Mutating a minibinder against a phage head-tail adaptor protein

The target is a head-tail adaptor protein from an unclassified Caudoviricetes phage, or possibly one domain of it: MIDVAEAIDEEAVQVAWRTFAADTYSHGNLVPGAATPSTLWAMIQPASGRTMSDVPEGLRVEVALVGWSRTSVAVDNEIDYGGETYRVGWVKPWPMGNYTKFAMMKKVAA

The starting binder is a helical protein of 80 residues: SDYFLTDEDVERYLDKLFAEGYTLDEAMAIAVKKALEQVRELRKEAEETGEKPPPEADIKGEYLDLIEDAYEKELKKLEQ

Structure prediction before any mutation:
């Protein structure tokens, strides 16, 4: 069987990656989920033409980078790349290829 | 040359594989292998002519997306 994700492995870089626990409620107040720092291996490139074709039109103007990873990256995860922090805004799992494609935009300060 | 240059090239190649009896998943795996070989051939040709090849990640990203799009089109046809 051909491993489609092999293309990703050859070009993958290791980047800082943060996942977040689900938000909870305590005494009626929203408690934001805790961040868990980790690392991610991903092939990452500037957002361009064809690689944006399956990103919803409403998100495309905000997307700065597109990535592919064997790791199941989720929306609202954070990734540090090239000295900048990005928020994952869109993901597309592709089980046949054993990877997840994702789109990310620069994180806006809260 | 049999290089994938457009969406139509991939669709034509998949149709050929379907006619030969391959399933969608098999045809897509074969098409991905062909695309990866194509990326390496393009880089080899650039090196032989002395030209600077484009970043391999950019080329691979474009081909992965091209083939993924073709897979989704074929999957939608099967759902009908």
């Amino acid at each position: 069987m051909i491993d489609v994700a092999e293309a990703i492995d050859e070009e993958a870089v290791q980047v800082a990656w943060r996942t977040f626990a689900a938000d909870t409620y305590s005494h009626g107040n929203l408690v934001p989920g805790a961040a868990t720092p980790s690392t991610l291996w991903a092939m990452i490139q500037p957002a361009s033409g064809r690689t944006m074709s399956d990103v919803p039109e409403g998100l495309r103007v905000e997307v700065a980078l597109v990535g592919w990873s064997r790791t199941s990256v989720a929306v609202d995860n954070e990734i540090d790349y090239g000295g900048e922090t990005y928020r994952v805004g869109w993901v597309k799992p592709w089980p046949m290829g054993n990877y997840t494609k994702f789109a990310m935009m620069k994180k806006v300060a809260a | 040359s049999d290089y994938f240059l457009t969406d139509e090239d991939v669709e034509r190649y998949l149709d050929k594989l379907f006619a030969e009896g391959y399933t969608l998943d098999e045809a897509m795996a074969i098409a991905v292998k062909k695309a990866l070989e194509q990326v390496r051939e393009l880089r080899k040709e650039a090196e032989e002519t002395g030209e600077k090849p484009p970043p391999e990640a950019d080329i691979k990203g474009e081909y992965l997306d091209l083939i993924e799009d073709a897979y989704e089109k074929e999957l939608k046809k099967l759902e009908q």

The site on the target has a nonpolar stretch that includes I2, V4, A7, M43, W68, W94 and M96. Around it lie the acidic E10, E11 and D54 and the basic R50, K92 and K101. The binder meets this surface mostly with helices 2 and 3. All structures and outcomes here are computed by a model, and none is measured in an experiment. Each design is compared with the current lead, at first the starting binder.

1. Binder D65, in helix 3, lies against target R50 and T51 and forms a salt bridge with K101, but is also near the like charge of D54. What does D65→N do? The design ranks worse, and the model cannot place it with confidence. Asparagine keeps the size but drops the charge, so the attraction to target K101 probably outweighs any repulsion from D54.

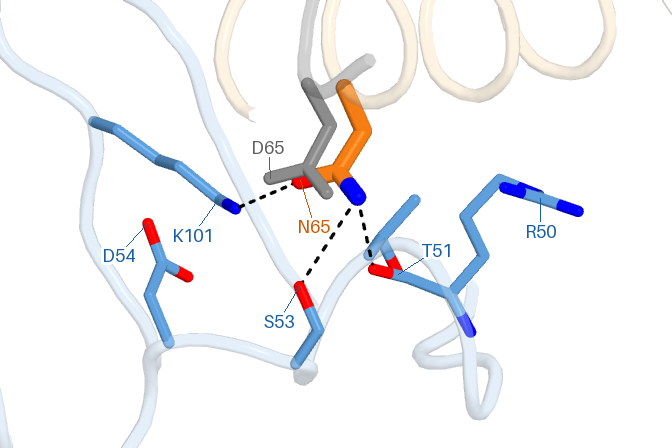
D65→N near target R50, T51, D54 and K101, with the old side chain in gray, the new one in orange and target residues in blue. Dashes in these pictures mark polar contacts in a single prediction; the text goes by what most predictions agree on, which may be fewer bonds.

2. Binder I30, in helix 2, makes no lasting contact with the target. Does shortening it with I30→V matter? The ranking is essentially unchanged, and the mutation is not kept. Valine stays clear of the target too, which may explain the tolerance. Elsewhere, a hydrogen bond from binder E62 to target S48 disappears at no evident cost.

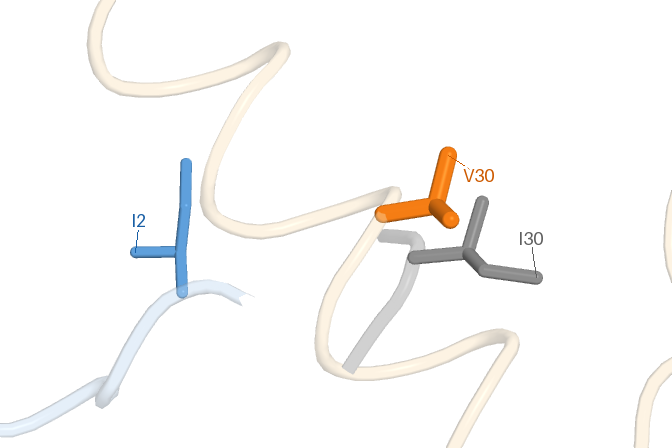
I30→V, shown with target I2.

3. Binder D25, in helix 2, only grazes target M96. How does the charge reversal D25→R fare? By the model, this design is less likely to bind, and its placement is uncertain. A long, charged side chain may be awkward beside a methionine, but so faint an original contact explains little.

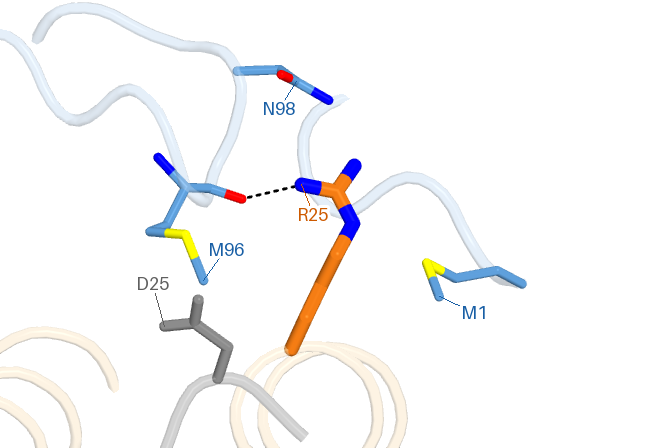
D25→R, shown with target M1, M96 and N98.

4. Binder E56, in helix 3, rests against target E11 and brings its negative charge close to both E10 and E11. What happens with the uncharged ring of E56→F? The design ranks far worse, with no reliable bound arrangement. Any relief from repulsion is apparently outweighed, perhaps because a rigid ring suits this acidic patch poorly.

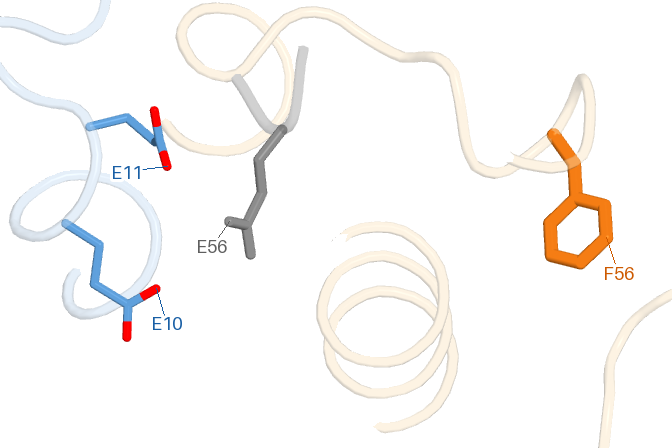
E56→F overlaid on the current lead's pose, beside target E10 and E11.

5. Histidine offers a smaller, polar ring for the same spot beside target E10 and E11. How does E56→H compare with the current lead? It is computed to be strongly unfavorable, and the model settles on no clear complex. Since both rings fare badly, the flexibility of glutamate or its role within the binder may matter, though the contacts do not show which.

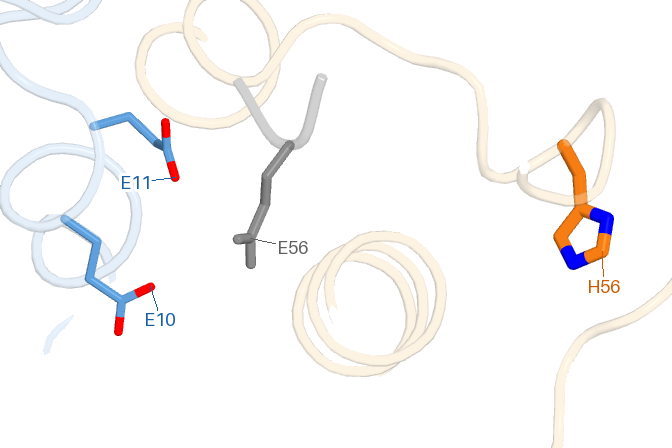
E56→H overlaid on the current lead's pose, beside target E10 and E11.

6. Binder L64, in helix 3, packs against target W68. What follows from making it acidic with L64→E? The model finds the design much less likely to bind and cannot dock it convincingly. The likely reason is that a carboxylate gives up water to enter this nonpolar pocket and gains little in return.

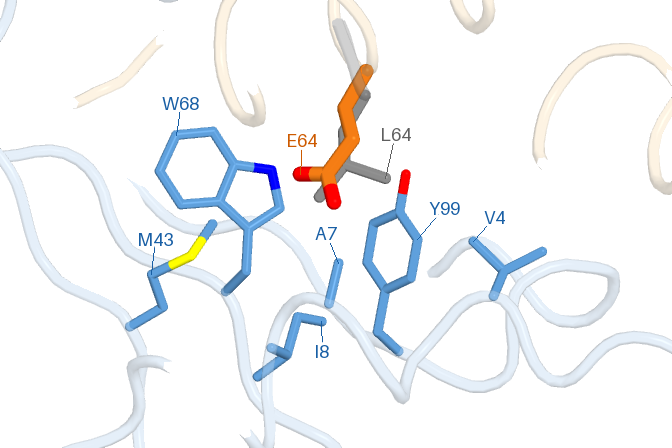
L64→E overlaid on the current lead's pose, among target V4, A7, I8, M43, W68 and Y99.

7. Binder E62, in helix 3, hydrogen bonds to target S48 and lies along R50. What is the effect of trimming it with E62→A? The mutation is computed to be unfavorable, leaving the binder's position in doubt. Alanine has neither the reach nor the negative charge of glutamate, and either could be useful beside an arginine.

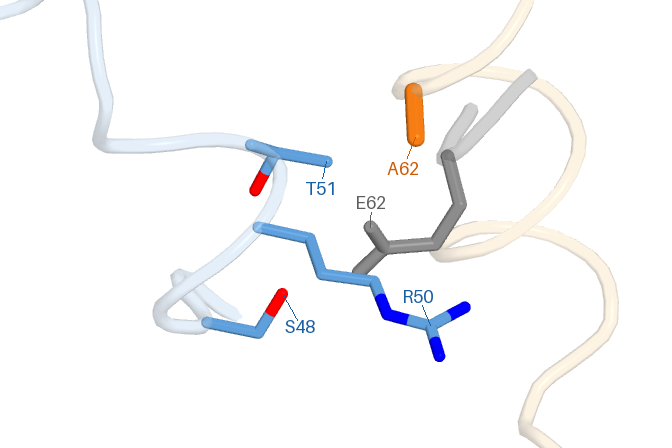
E62→A, shown with target S48, R50 and T51.

8. Binder A57, early in helix 3, touches target E11 and M43. Where does A57→P leave the design? It ranks worse, and no dependable pose emerges. Proline restricts the backbone and lacks an amide hydrogen, so it may distort this part of the helix or crowd the target.

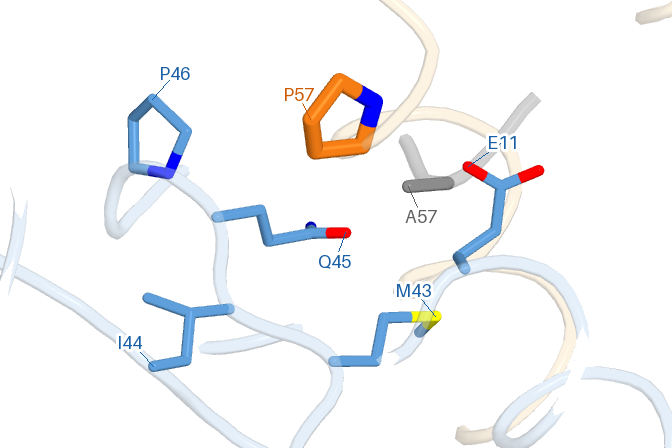
A57→P, shown with target E11, M43, Q45 and P46.

9. Glutamine can match the length of binder E62, which contacts target S48 and R50, and can also form hydrogen bonds. What does E62→Q bring? The design is less likely to bind, by the model, which again offers no firm placement. Alanine and glutamine both remove the charge, and design 2 loses the S48 bond harmlessly, so negative charge near target R50 is probably what counts.

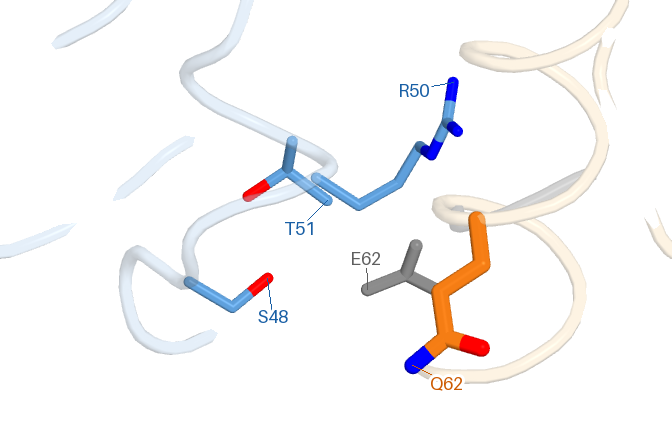
E62→Q, shown with target S48, R50 and T51.

10. Binder G61, in helix 3, just brushes target M43, Q45, T51 and W68. How does the large side chain of G61→W fare there? The ranking is far worse, and the model finds no convincing way to join the proteins. Glycine probably lets the helix approach closely, leaving too little room for tryptophan.

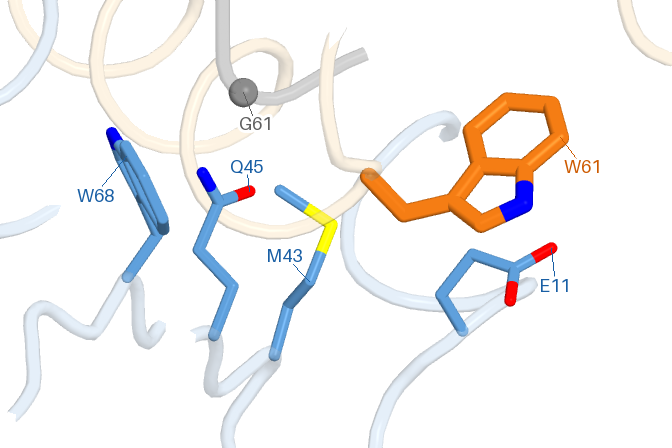
G61→W overlaid on the current lead's pose, among target E11, M43, Q45 and W68.

11. Binder L64 sits against target W68, and methionine is a longer, unbranched alternative. What comes of L64→M? The design ranks better and becomes the current lead. M64 keeps the contact with target W68 and also reaches M43. Binder M28 now meets target Y99, and binder L36 meets target E11 and M43. Binder E56 eases away from target E11, while binder K60 loses its salt bridge to target E10. Taken with L64→E, this suggests a pocket that favors a nonpolar side chain able to adapt its shape.

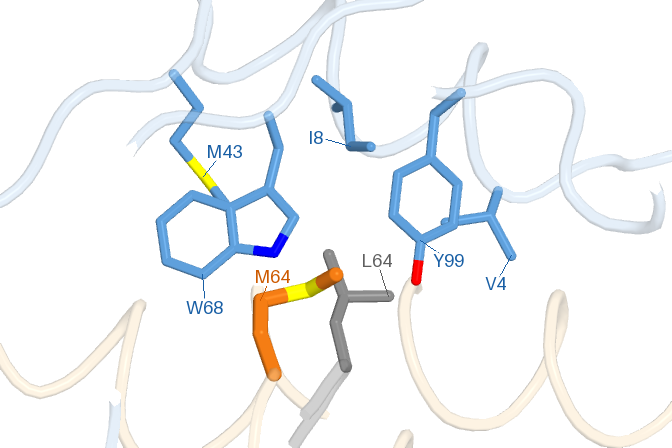
L64→M among target V4, I8, M43, W68 and Y99.

12. In the current lead, binder E68 of helix 3 hydrogen bonds to target W68 and Y99, packs on W94 and pairs with K101, with the like charge of D54 nearby. What does the nonpolar E68→I do among these aromatics? It is computed to be highly unfavorable, and the complex becomes uncertain. Isoleucine can form neither the hydrogen bonds nor the salt bridge, which probably leaves the target's polar groups without a partner.

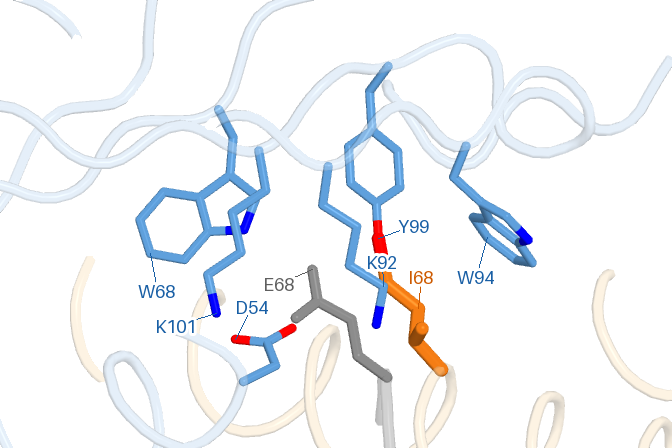
E68→I among target D54, W68, K92, W94, Y99 and K101.

13. Binder L36, in helix 2, now packs against target A7, E11 and M43. Does its isomer, in L36→I, make a difference? The design ranks worse. I36 touches only target E11, and binder R40 stops packing on that residue, although binder D58 gains a backbone hydrogen bond to target Q45. Isoleucine branches closer to the backbone and seems unable to fill the same space.

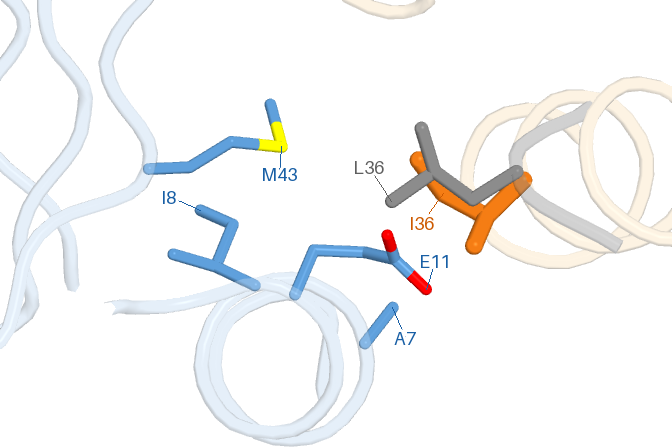
L36→I, shown with target A7, I8, E11 and M43.

14. Binder R40, in helix 2, forms salt bridges with target E10 and E11 and lies against E11. How does R40→K, which keeps the charge, turn out? The model rates it less likely to bind. Lysine touches both target glutamates but forms a salt bridge only with E10. Arginine's broad guanidinium group is probably better at spanning the pair.

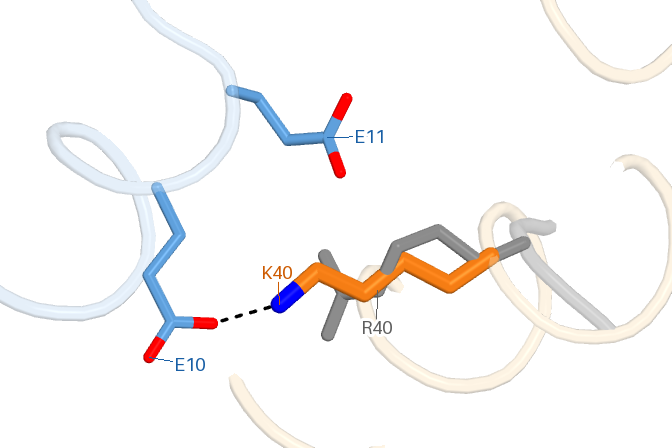
R40→K beside target E10 and E11.

15. Binder L5 lies in a loop near the N-terminus and has no consistent contact with the target. What happens when L5→G removes its side chain? The mutation is computed to be favorable and joins M64 in the current lead. Glycine makes no steady contact either, so the interface does not explain the gain, and a change in the loop's freedom is only a guess.

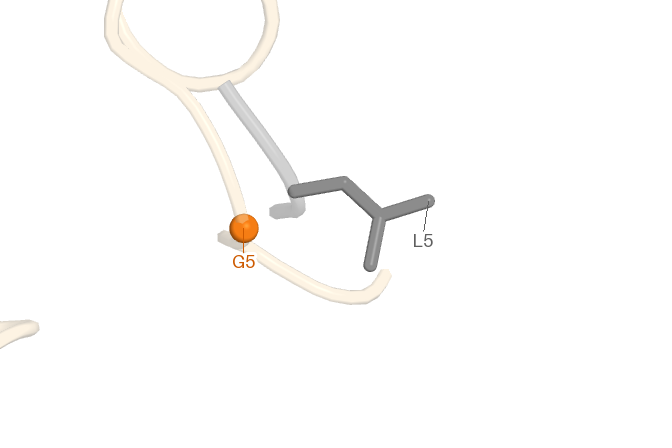
L5→G, with no target residue close enough to be drawn.

16. Binder D7, in helix 1, forms a salt bridge with target R50. What if D7→Y offers that arginine an aromatic ring? The design ranks far worse, with no trustworthy pose. Tyrosine removes a negative charge and adds bulk near the start of a helix, where aspartate is often well suited, and either change could contribute.

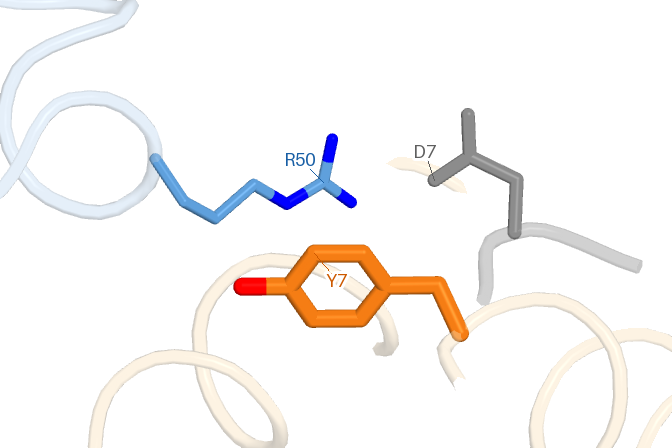
D7→Y beside target R50.

17. Binder Y71, in helix 3, packs against target W94 and M96. How does the smaller, aliphatic Y71→I fare? This design is more likely to bind, by the model, and takes over as the current lead, with G5 and M64 retained. I71 keeps both contacts, while binder L24 now reaches target M96 and binder A29 reaches target V4. The compact side chain may allow helix 2 to settle closer.

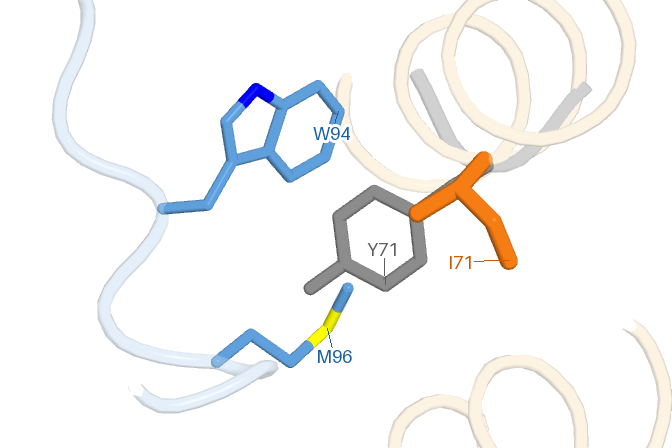
Y71→I beside target W94 and M96.

18. In the current lead, binder D69 of helix 3 forms a salt bridge with target R50. What does reversing its charge with D69→R do? The ranking holds about level, so the current lead stays. R69 packs against target S53 and hydrogen bonds to it, and binder D65 also gains hydrogen bonds to S53. Binder D7 loses its bridge to target R50, while binder E72 moves away from the like charge of target D54. Gains and losses seem to cancel, which suggests that the lost bridge alone does not explain D7→Y.

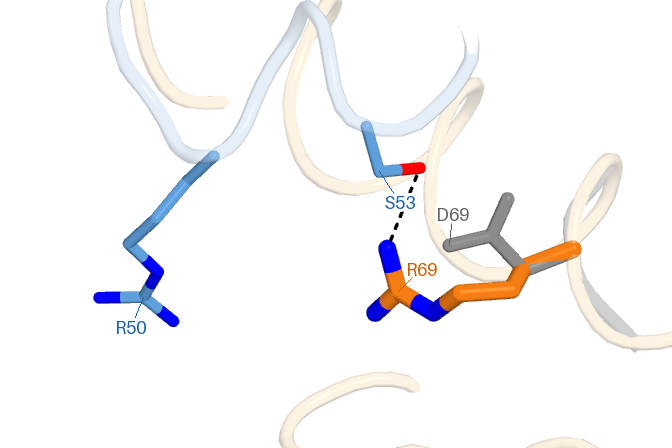
D69→R, shown with target R50 and S53.

The best design overall is design 17, which carries L5→G, L64→M and Y71→I. It ranks far better than the start, and the model is confident of its interface: SDYFGTDEDVERYLDKLFAEGYTLDEAMAIAVKKALEQVRELRKEAEETGEKPPPEADIKGEYMDLIEDAIEKELKKLEQ

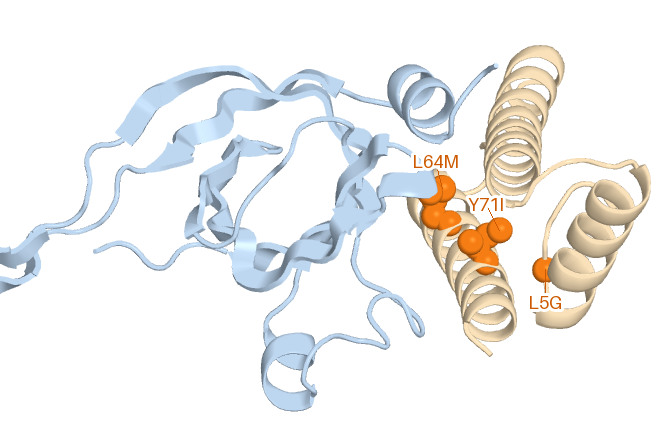
The whole final complex, with the target in pale blue, the binder in pale orange and the side chains that differ from the start as orange spheres.

For this target, the predictions favor a closely fitted nonpolar center. That means a flexible methionine at binder position 64 against target M43 and W68, leucine at 36 over target A7 and M43, and a compact isoleucine at 71 against target W94 and M96. Binder L24, M28, A29, V32 and L75 extend this packing, although no mutation tests them. Glycine at binder position 61 appears to let helix 3 lie close enough for a backbone hydrogen bond to target Q45.

Around that center, the predictions favor specific charges. Binder R40 pairs with target E10 and E11, binder D65 and E68 pair with target K101, and E68 also hydrogen bonds to target W68 and Y99. The original acids are preferred to the replacements tried at binder positions 7, 25, 56 and 62, for less certain reasons. Positions 30 and 69 tolerate the changes tried, and glycine is favored at 5 without an evident contact.

By the model, a binder should avoid a charge at 64, bulk at 61, rings at 7 or 56, proline at 57, arginine at 25 and the loss of the acid at 62, 65 or 68. Even close substitutes, such as isoleucine at 36 or lysine at 40, are computed to be unfavorable.